Researcher: The surface to be covered on ribosome-binding factor A is a stretch of beta sheet, with neighboring loops and part of a helix. The binder is a nanobody, numbered sequentially along its chain.

The target sequence: MFKKEKSQRQKRVSELIRQIASDFINTETNKTSLITVTHVDVAPNLSQAVLFVTVFPESAEESALNFLKRKRSEIKHAVKKNTKMKRIPFFDFEIDQGEKNHQKIEEISIKSRSKK

The starting nanobody: EVQLVESGGGLVQAGGSLRLSCAASGSISIRLLQRWYRQAPGKQRELVASIRSDGTTYYVDSVKGRFTISRDNAENTLYLQMNSLKPEDTAVYYCWDRIWGDGKNKYWGQGTQVTVSS

Modelled complex:
């Protein structure tokens, strides 16, 4: 007996939140750090969600988490405005430890290409 | 309310092995994320290993290949198997648990001392 498979609703809600939160963050953050939402986990009862993020540079992780927490209500509003969801989860945030090394390499590549 | 109690620490010679346990008790709902941290004297607490609810694991480079994080959901216990121990692994080891629930959802254990002698 181990992990249970996430429901189709949990998967759909997770991806929807990831997309909208990513768009919000790209619009609302300054360009001194890069915050990427890599994964969203939603509680089985859909009352809570945790957004996993990577932050470049790593030295900006604490400030990025504080920024996201201050913007929690605005992210919730963006999800409400852009979906048919009747109940919007409470959002919290974690650093994506497993993705940090892979994301750091890809972020450097993206930053090089987009700096024209 | 959840309580985490680490055990299994102690004194061991370099090259030896220890298995740490973190027993969880109280009102345990569904887990999201579990981690082991360690703190050597005079240093900041650092992540050692993590395991997500789907079983995905992560290890810091300095312990990869030597340490294994695992859990037993029936026993509500998180483990850290530590092999090929080195003096630099000497630290207080803490378990950390993040659980879905109303209110407080992040918990720390009180720590267990691991001392590796040369």
């Amino acid at each position: 007996m181990f992990k249970k498979e996430k429901s189709q609703r949990q998967k759909r809600v997770s991806e929807l939140i990831r997309q909208i939160a990513s768009d919000f963050i790209n619009t609302e953050t300054n360009k001194t750090s890069l915050i990427t939402v890599t994964h969203v986990d939603v509680a089985p009862n859909l009352s809570q969600a945790v957004l996993f993020v990577t932050v470049f540079p790593e030295s900006a992780e604490e400030s990025a988490l504080n920024f996201l927490k201050r913007k929690r209500s605005e992210i919730k509003h963006a999800v409400k405005k852009n979906t048919k969801m009747k109940r919007i989860p409470f959002f919290d945030f974690e650093i994506d430890q497993g993705e940090k090394n892979h994301q750091k390499i890809e972020e450097i590549s993206i930053k090089s290409r987009s700096k024209k | 309310e959840v309580q985490l109690v680490e055990s299994g620490g102690g004194l061991v010679q370099a090259g030896g092995s220890l298995r740490l346990s973190c027993a969880a008790s109280g009102s345990i709902s569904i887990r999201l994320l579990q981690r082991w941290y360690r703190q050597a004297p005079g240093k900041q607490r650092e992540l050692v290993a993590s395991i997500r609810s789907d079983g995905t694991t992560y290890y810091v480079d300095s312990v990869k290949g030597r340490f294994t994080i695992s859990r037993d959901n029936a026993e509500n216990t998180l483990y850290l198997q530590m092999n090929s121990l080195k003096p630099e692994d000497t630290a207080v080891y803490y378990c950390w648990d993040r659980i879905w629930g109303d209110g407080k959802n992040k918990y720390w254990g009180q720590g267990t001392q691991v001392t590796v002698s040369s």

How do they meet?

Modeller: Every structure and binding outcome here comes from prediction, not measurement. The binder's Leu32 rests on target Asp41, Val50 and Phe52, while its Trp100 covers target residues 41 to 44 and 48 to 50. Binder Arg35, Arg98 and Lys106 form salt bridges with the target's acidic pair, Asp92 and Glu94.

Researcher: What does p.Arg98Tyr do in the binder's CDR3 loop?

Modeller: It is computed to be favorable and enters the parent sequence, the best design so far. Arginine's salt bridges to the acidic pair give way to packing on target Val50 and a hydrogen bond to Asp92. Binder Lys106 picks up Glu94, perhaps compensating, and binder Arg52 gains contact with target His39.

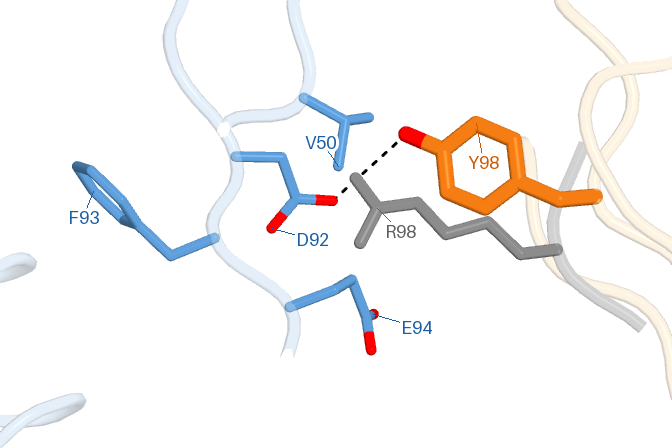
The p.Arg98Tyr replacement, old side chain gray and new orange, with target Val50, Asp92 and Glu94 in blue. In every panel, a dashed line is a polar contact in that particular model; the discussion ignores those that don't recur across predictions.

Researcher: And p.Arg35Val, p.Tyr58Gly and p.Tyr98Gln, one in each CDR?

Modeller: That variant is far less likely to bind, by the model, and has no reliable pose. It removes the tyrosine just gained, another lying against target Gln97 and Gly98, and an arginine now only grazing Glu94 and Ile95. Their effects cannot be separated.

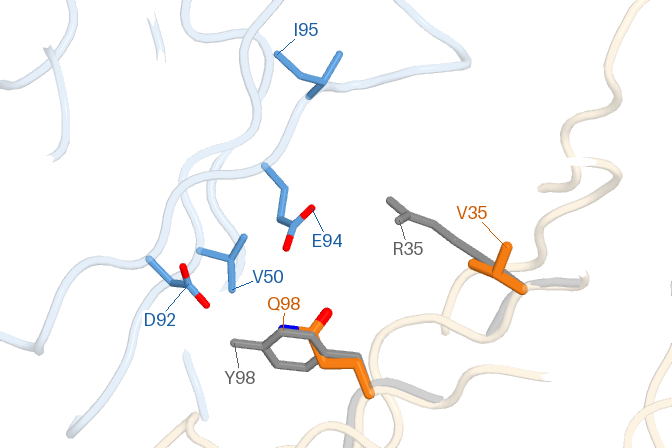
The p.Tyr98Gln and p.Arg35Val replacements, overlaid on the parent pose near target Val50, Asp92, Glu94 and Ile95.

Researcher: What about p.Arg52Thr in CDR2, with p.Trp100Phe and p.Lys106Pro in CDR3?

Modeller: Together they are predicted to destabilize the complex greatly, leaving its arrangement uncertain. In the parent sequence, Arg52 engages target His39 and Asp96, Trp100 packs broadly, and Lys106 bridges the acidic pair. Disturbing any of these could matter.

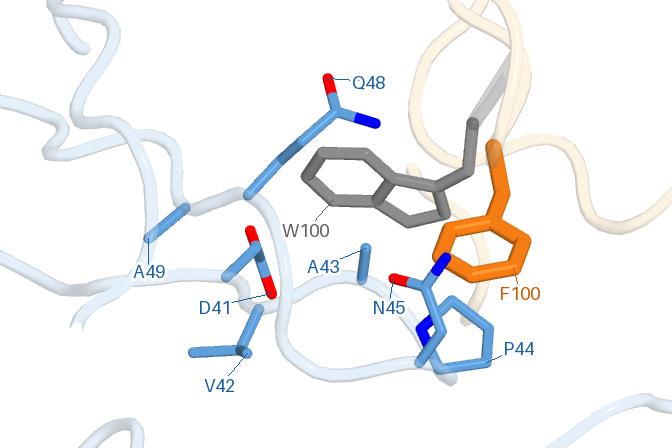
The p.Trp100Phe replacement, overlaid on the parent pose near target Asp41, Pro44 and Gln48.

Researcher: How does p.Tyr98Asn fare alone?

Modeller: It is computed to be strongly unfavorable, with no convincing placement. Asparagine can form hydrogen bonds, but is probably too small to span target Val50 and Asp92 as tyrosine does.

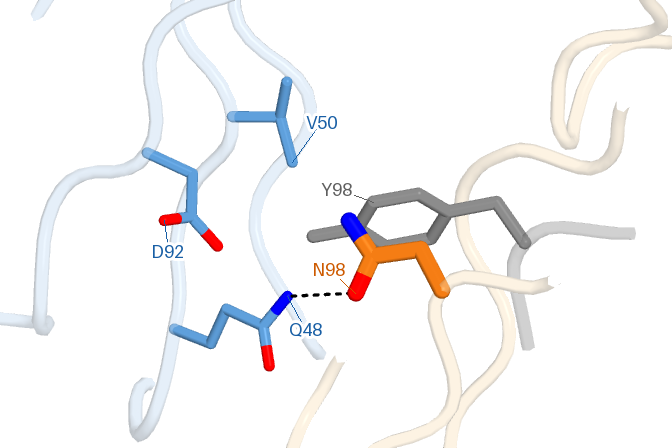
The p.Tyr98Asn replacement beside target Gln48, Val50 and Asp92.

Researcher: And p.Lys106Tyr?

Modeller: By the model, binding becomes much less likely, and no dependable pose emerges. Neutral tyrosine cannot reproduce lysine's salt bridges to target Asp92 and Glu94, which suggests that positive charge matters here.

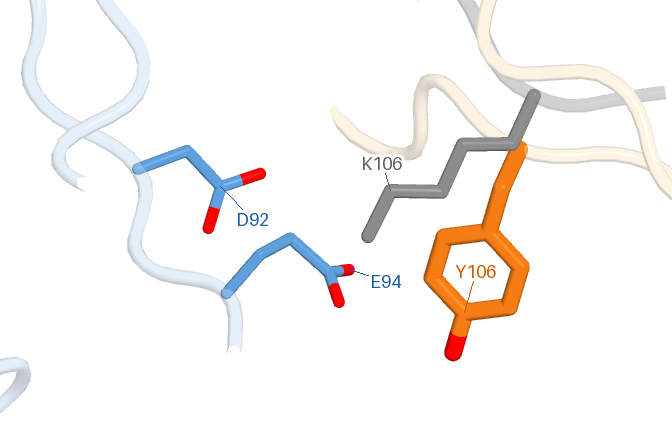
The p.Lys106Tyr replacement beside target Asp92 and Glu94.

Researcher: Suppose p.Leu32Phe in CDR1 comes with p.Arg52Tyr and p.Lys106Met.

Modeller: A large destabilization is predicted, without a trustworthy pose. A bulkier ring replaces leucine against the sheet, and the charges that pair with target Asp96, Asp92 and Glu94 disappear. Losing Lys106 may be enough, though this variant does not isolate it.

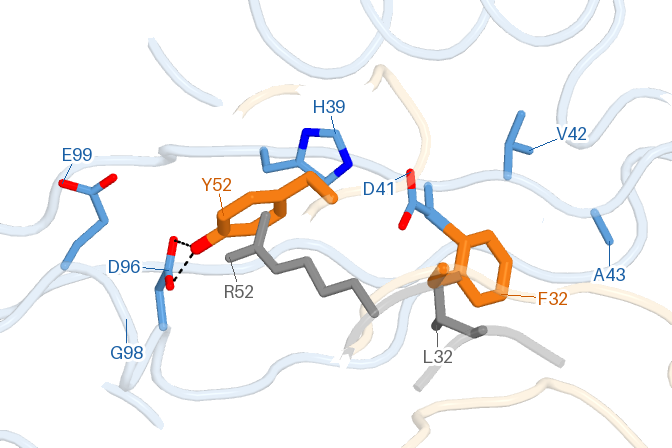
The p.Leu32Phe and p.Arg52Tyr replacements near target His39, Asp41 and Asp96.

Researcher: What happens with p.Gly101Phe in CDR3?

Modeller: It is computed to be about neutral, so the parent sequence stays. Both residues hydrogen-bond to target Gln48 through their backbone, which may explain the tolerance. Binder Arg52 stops packing against target His39, without evident cost.

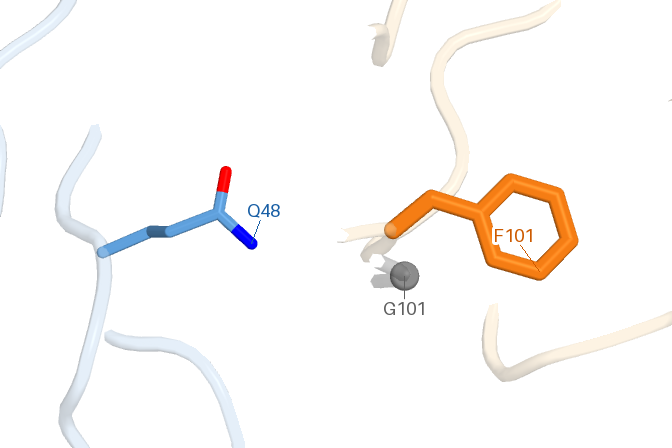
The p.Gly101Phe replacement beside target Gln48.

Researcher: And p.Leu33Gln in CDR1?

Modeller: This variant is less likely to bind, by the model. Leucine sits against target Phe52, whereas glutamine only brushes it and Gln97; a polar amide presumably suits the aromatic ring less well. Binder Trp96 gains target Glu94, but Trp100 loses target Pro44.

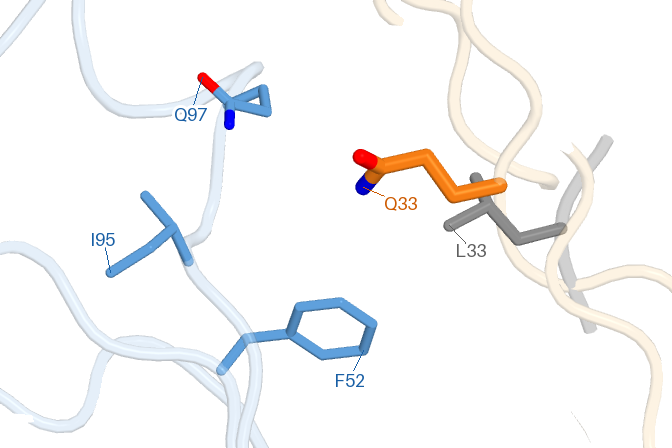
The p.Leu33Gln replacement near target Phe52, Ile95 and Gln97.

Researcher: What of p.Tyr58Gln, p.Trp100Glu and p.Gly101His together?

Modeller: The combination is computed to be highly unfavorable, and the binder cannot be placed with confidence. Two aromatic groups leave the interface, and glutamate would bring negative charge near target Asp41. Either explanation is plausible, but neither is isolated.

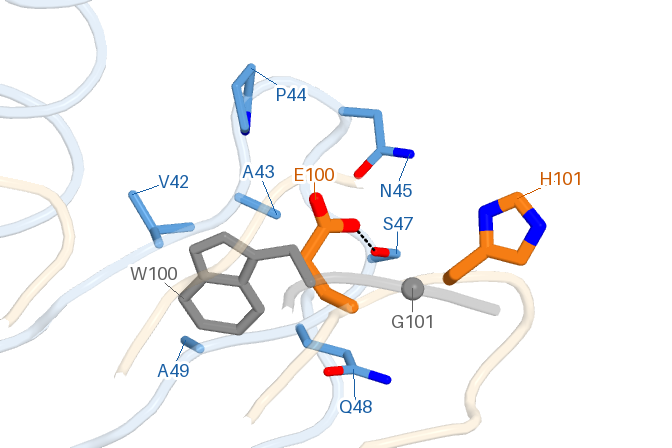
The p.Trp100Glu and p.Gly101His replacements near target Val42, Pro44 and Gln48.

Researcher: How about p.Lys106Arg?

Modeller: It is predicted to stabilize the complex and joins Tyr98 in the parent sequence. Arginine keeps the salt bridges to target Asp92 and Glu94 and adds a hydrogen bond to the backbone of Phe93. Its broad guanidinium group probably reaches more partners than lysine's amine. Binder Tyr98 also now packs against Asp92.

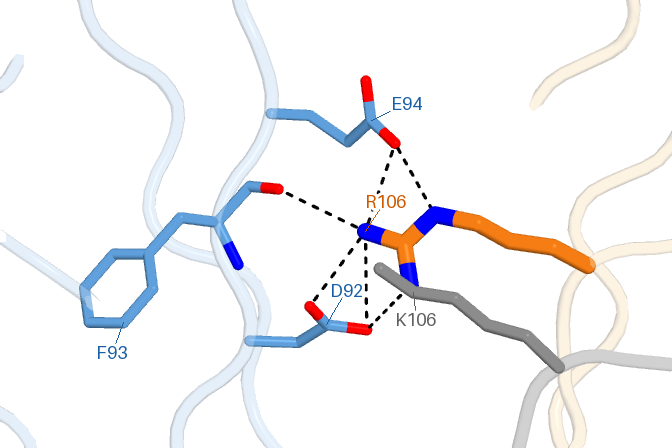
The p.Lys106Arg replacement beside target Asp92, Phe93 and Glu94.

Researcher: And p.Arg35Gln in CDR1?

Modeller: That replacement is computed to be unfavorable. In the current parent sequence, Arg35 forms a salt bridge with target Glu94 and a hydrogen bond to the backbone of Ile95; glutamine holds no lasting contact. The binder shifts, its Tyr58 losing target Gln97 and its Trp100 losing Pro44, so arginine may help set the orientation.

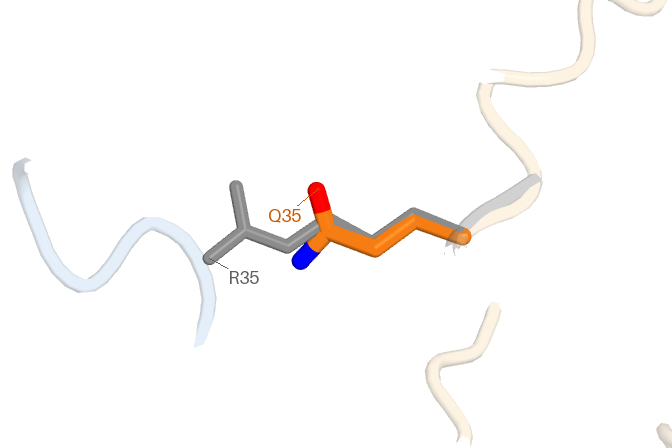
The p.Arg35Gln replacement, with the old binder overlaid on the new pose.

Researcher: What does p.Trp100Leu do?

Modeller: Predicted stability is essentially unchanged, and the parent sequence keeps tryptophan. Leucine covers less, but still meets target Asp41, Val42, Ala43 and Gln48, which apparently suffices. Meanwhile, binder Arg35 gains packing on target Glu94, and Leu32 loses target Val50.

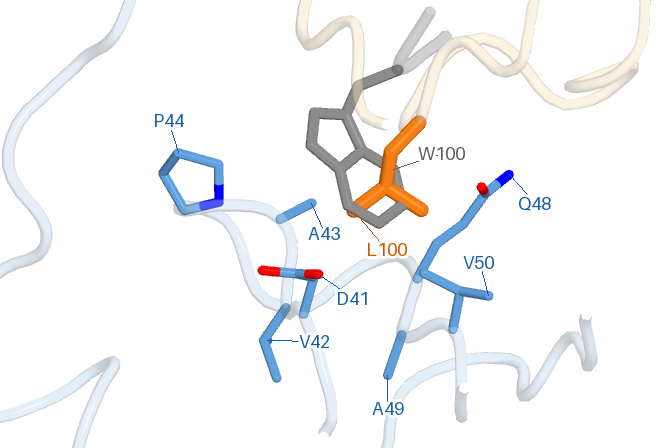
The p.Trp100Leu replacement near target Asp41, Val42, Ala43 and Gln48.

Researcher: And p.Tyr98Lys?

Modeller: The model makes this variant far less likely to bind, with no settled pose. Tyrosine's ring against target Val50 and Asp92 is gone. Since arginine is accommodated in the starting design, charge alone seems insufficient; a large, flat group that donates hydrogen bonds may be what fits.

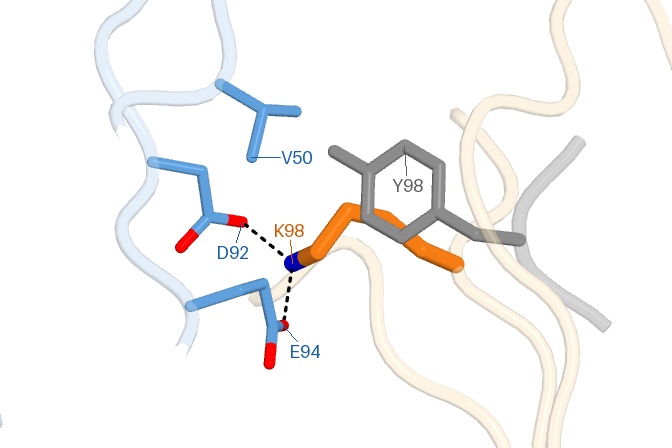
The p.Tyr98Lys replacement beside target Val50, Asp92 and Glu94.

Researcher: What follows from p.Leu32Phe, p.Arg35His and p.Tyr58Leu?

Modeller: They are predicted to destabilize the complex severely. Phe32 adds target Val42 to leucine's contacts, His35 trades the bonds to target Glu94 and Ile95 for packing on Gln97, and position 58 moves from target Gln97 and Asn101 to Gly98. The shifted binder gains hydrogen bonds elsewhere, but its Trp100 loses target Asp41 and Val42. New contacts need not mean a better fit.

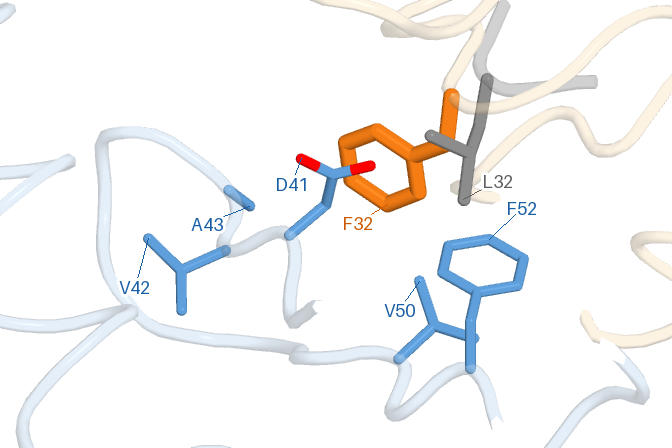
The p.Leu32Phe replacement near target Asp41, Val42, Val50 and Phe52.

Researcher: And p.Trp100Asn?

Modeller: It is computed to be very unfavorable, and no credible pose remains. Because leucine is tolerated, the likely problem is that small, polar asparagine cannot supply hydrophobic packing around target Val42 and Ala43.

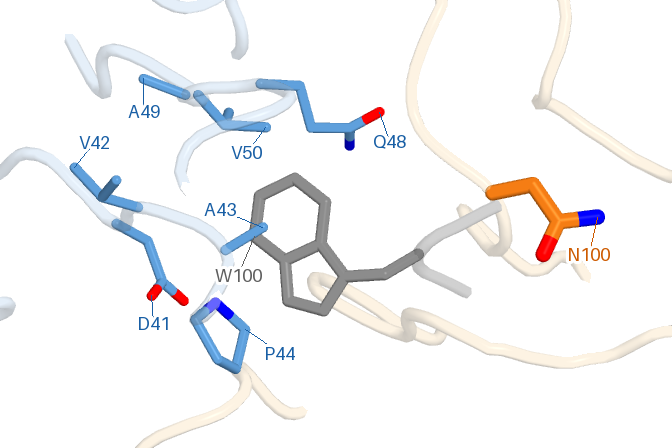
The p.Trp100Asn replacement near target Val42, Ala43, Pro44 and Val50.

Researcher: What about p.Arg31Gln and p.Leu32Val in CDR1, with p.Thr57Tyr in CDR2?

Modeller: This variant is far more likely to bind, by the model, and becomes the parent sequence. Gln31 keeps arginine's backbone pairing with target Met1 and contact with Phe2, adding packing and another hydrogen bond at Met1. Val32 retains target Asp41 and Phe52 but releases Val50. Tyr57 just skims target Gly98, where threonine has no consistent contact.

Elsewhere, binder Ile51 and Asn73 gain contacts with target Phe2. Binder Arg52 gains target Phe52 while losing its hydrogen bond to His39, and Trp100 loses target Pro44. A closer fit around the target's N-terminus may explain the gain, but no single replacement can be credited.

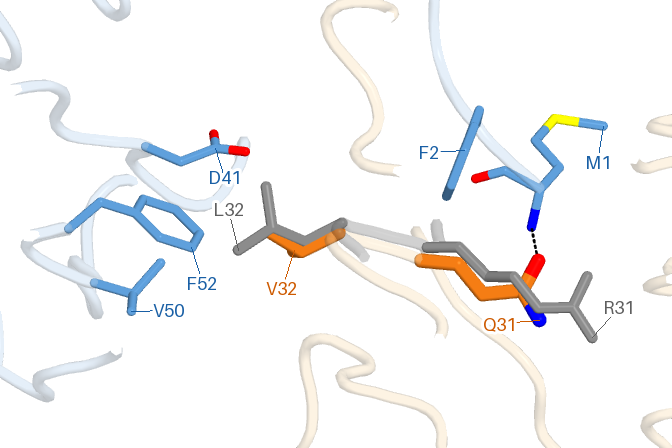
The p.Leu32Val and p.Arg31Gln replacements near target Met1, Phe2, Asp41, Val50 and Phe52.

Researcher: Which design comes out best overall?

Modeller: The one carrying p.Arg31Gln, p.Leu32Val, p.Thr57Tyr, p.Arg98Tyr and p.Lys106Arg, which is predicted to be far more likely to bind than the start.

Its sequence: EVQLVESGGGLVQAGGSLRLSCAASGSISIQVLQRWYRQAPGKQRELVASIRSDGTYYYVDSVKGRFTISRDNAENTLYLQMNSLKPEDTAVYYCWDYIWGDGKNRYWGQGTQVTVSS

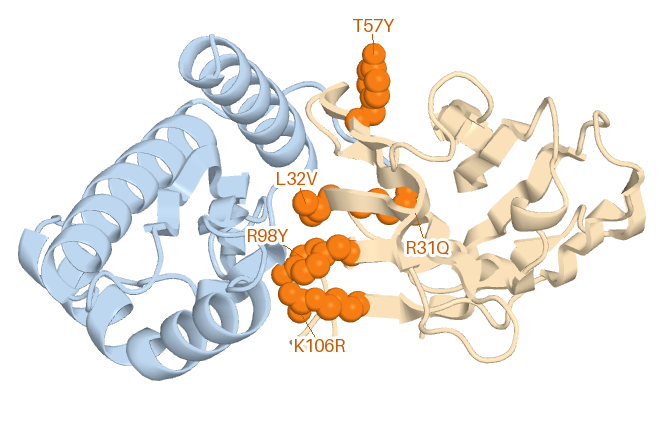
The whole final complex, target pale blue and binder pale orange, with side chains that differ from the start as orange spheres.

Researcher: So what does this target want from a binder?

Modeller: The predictions favor arginines at binder positions 35 and 106 facing the acidic pair, and tyrosine at 98 spanning target Val50 and Asp92. They favor hydrophobic packing too: leucine at 33 against target Phe52, and tryptophan or leucine at 100 around target Val42 and Ala43. Binder Gln31, Val32 and Tyr57 are favored as a set, accompanied by closer contact with target Met1 and Phe2. Position 101 bonds through its backbone and accepts glycine or phenylalanine.

By the model, the replacements to avoid are glutamine at 33 or 35, asparagine or lysine at 98, asparagine at 100, and, probably, anything that removes the positive charge at 106.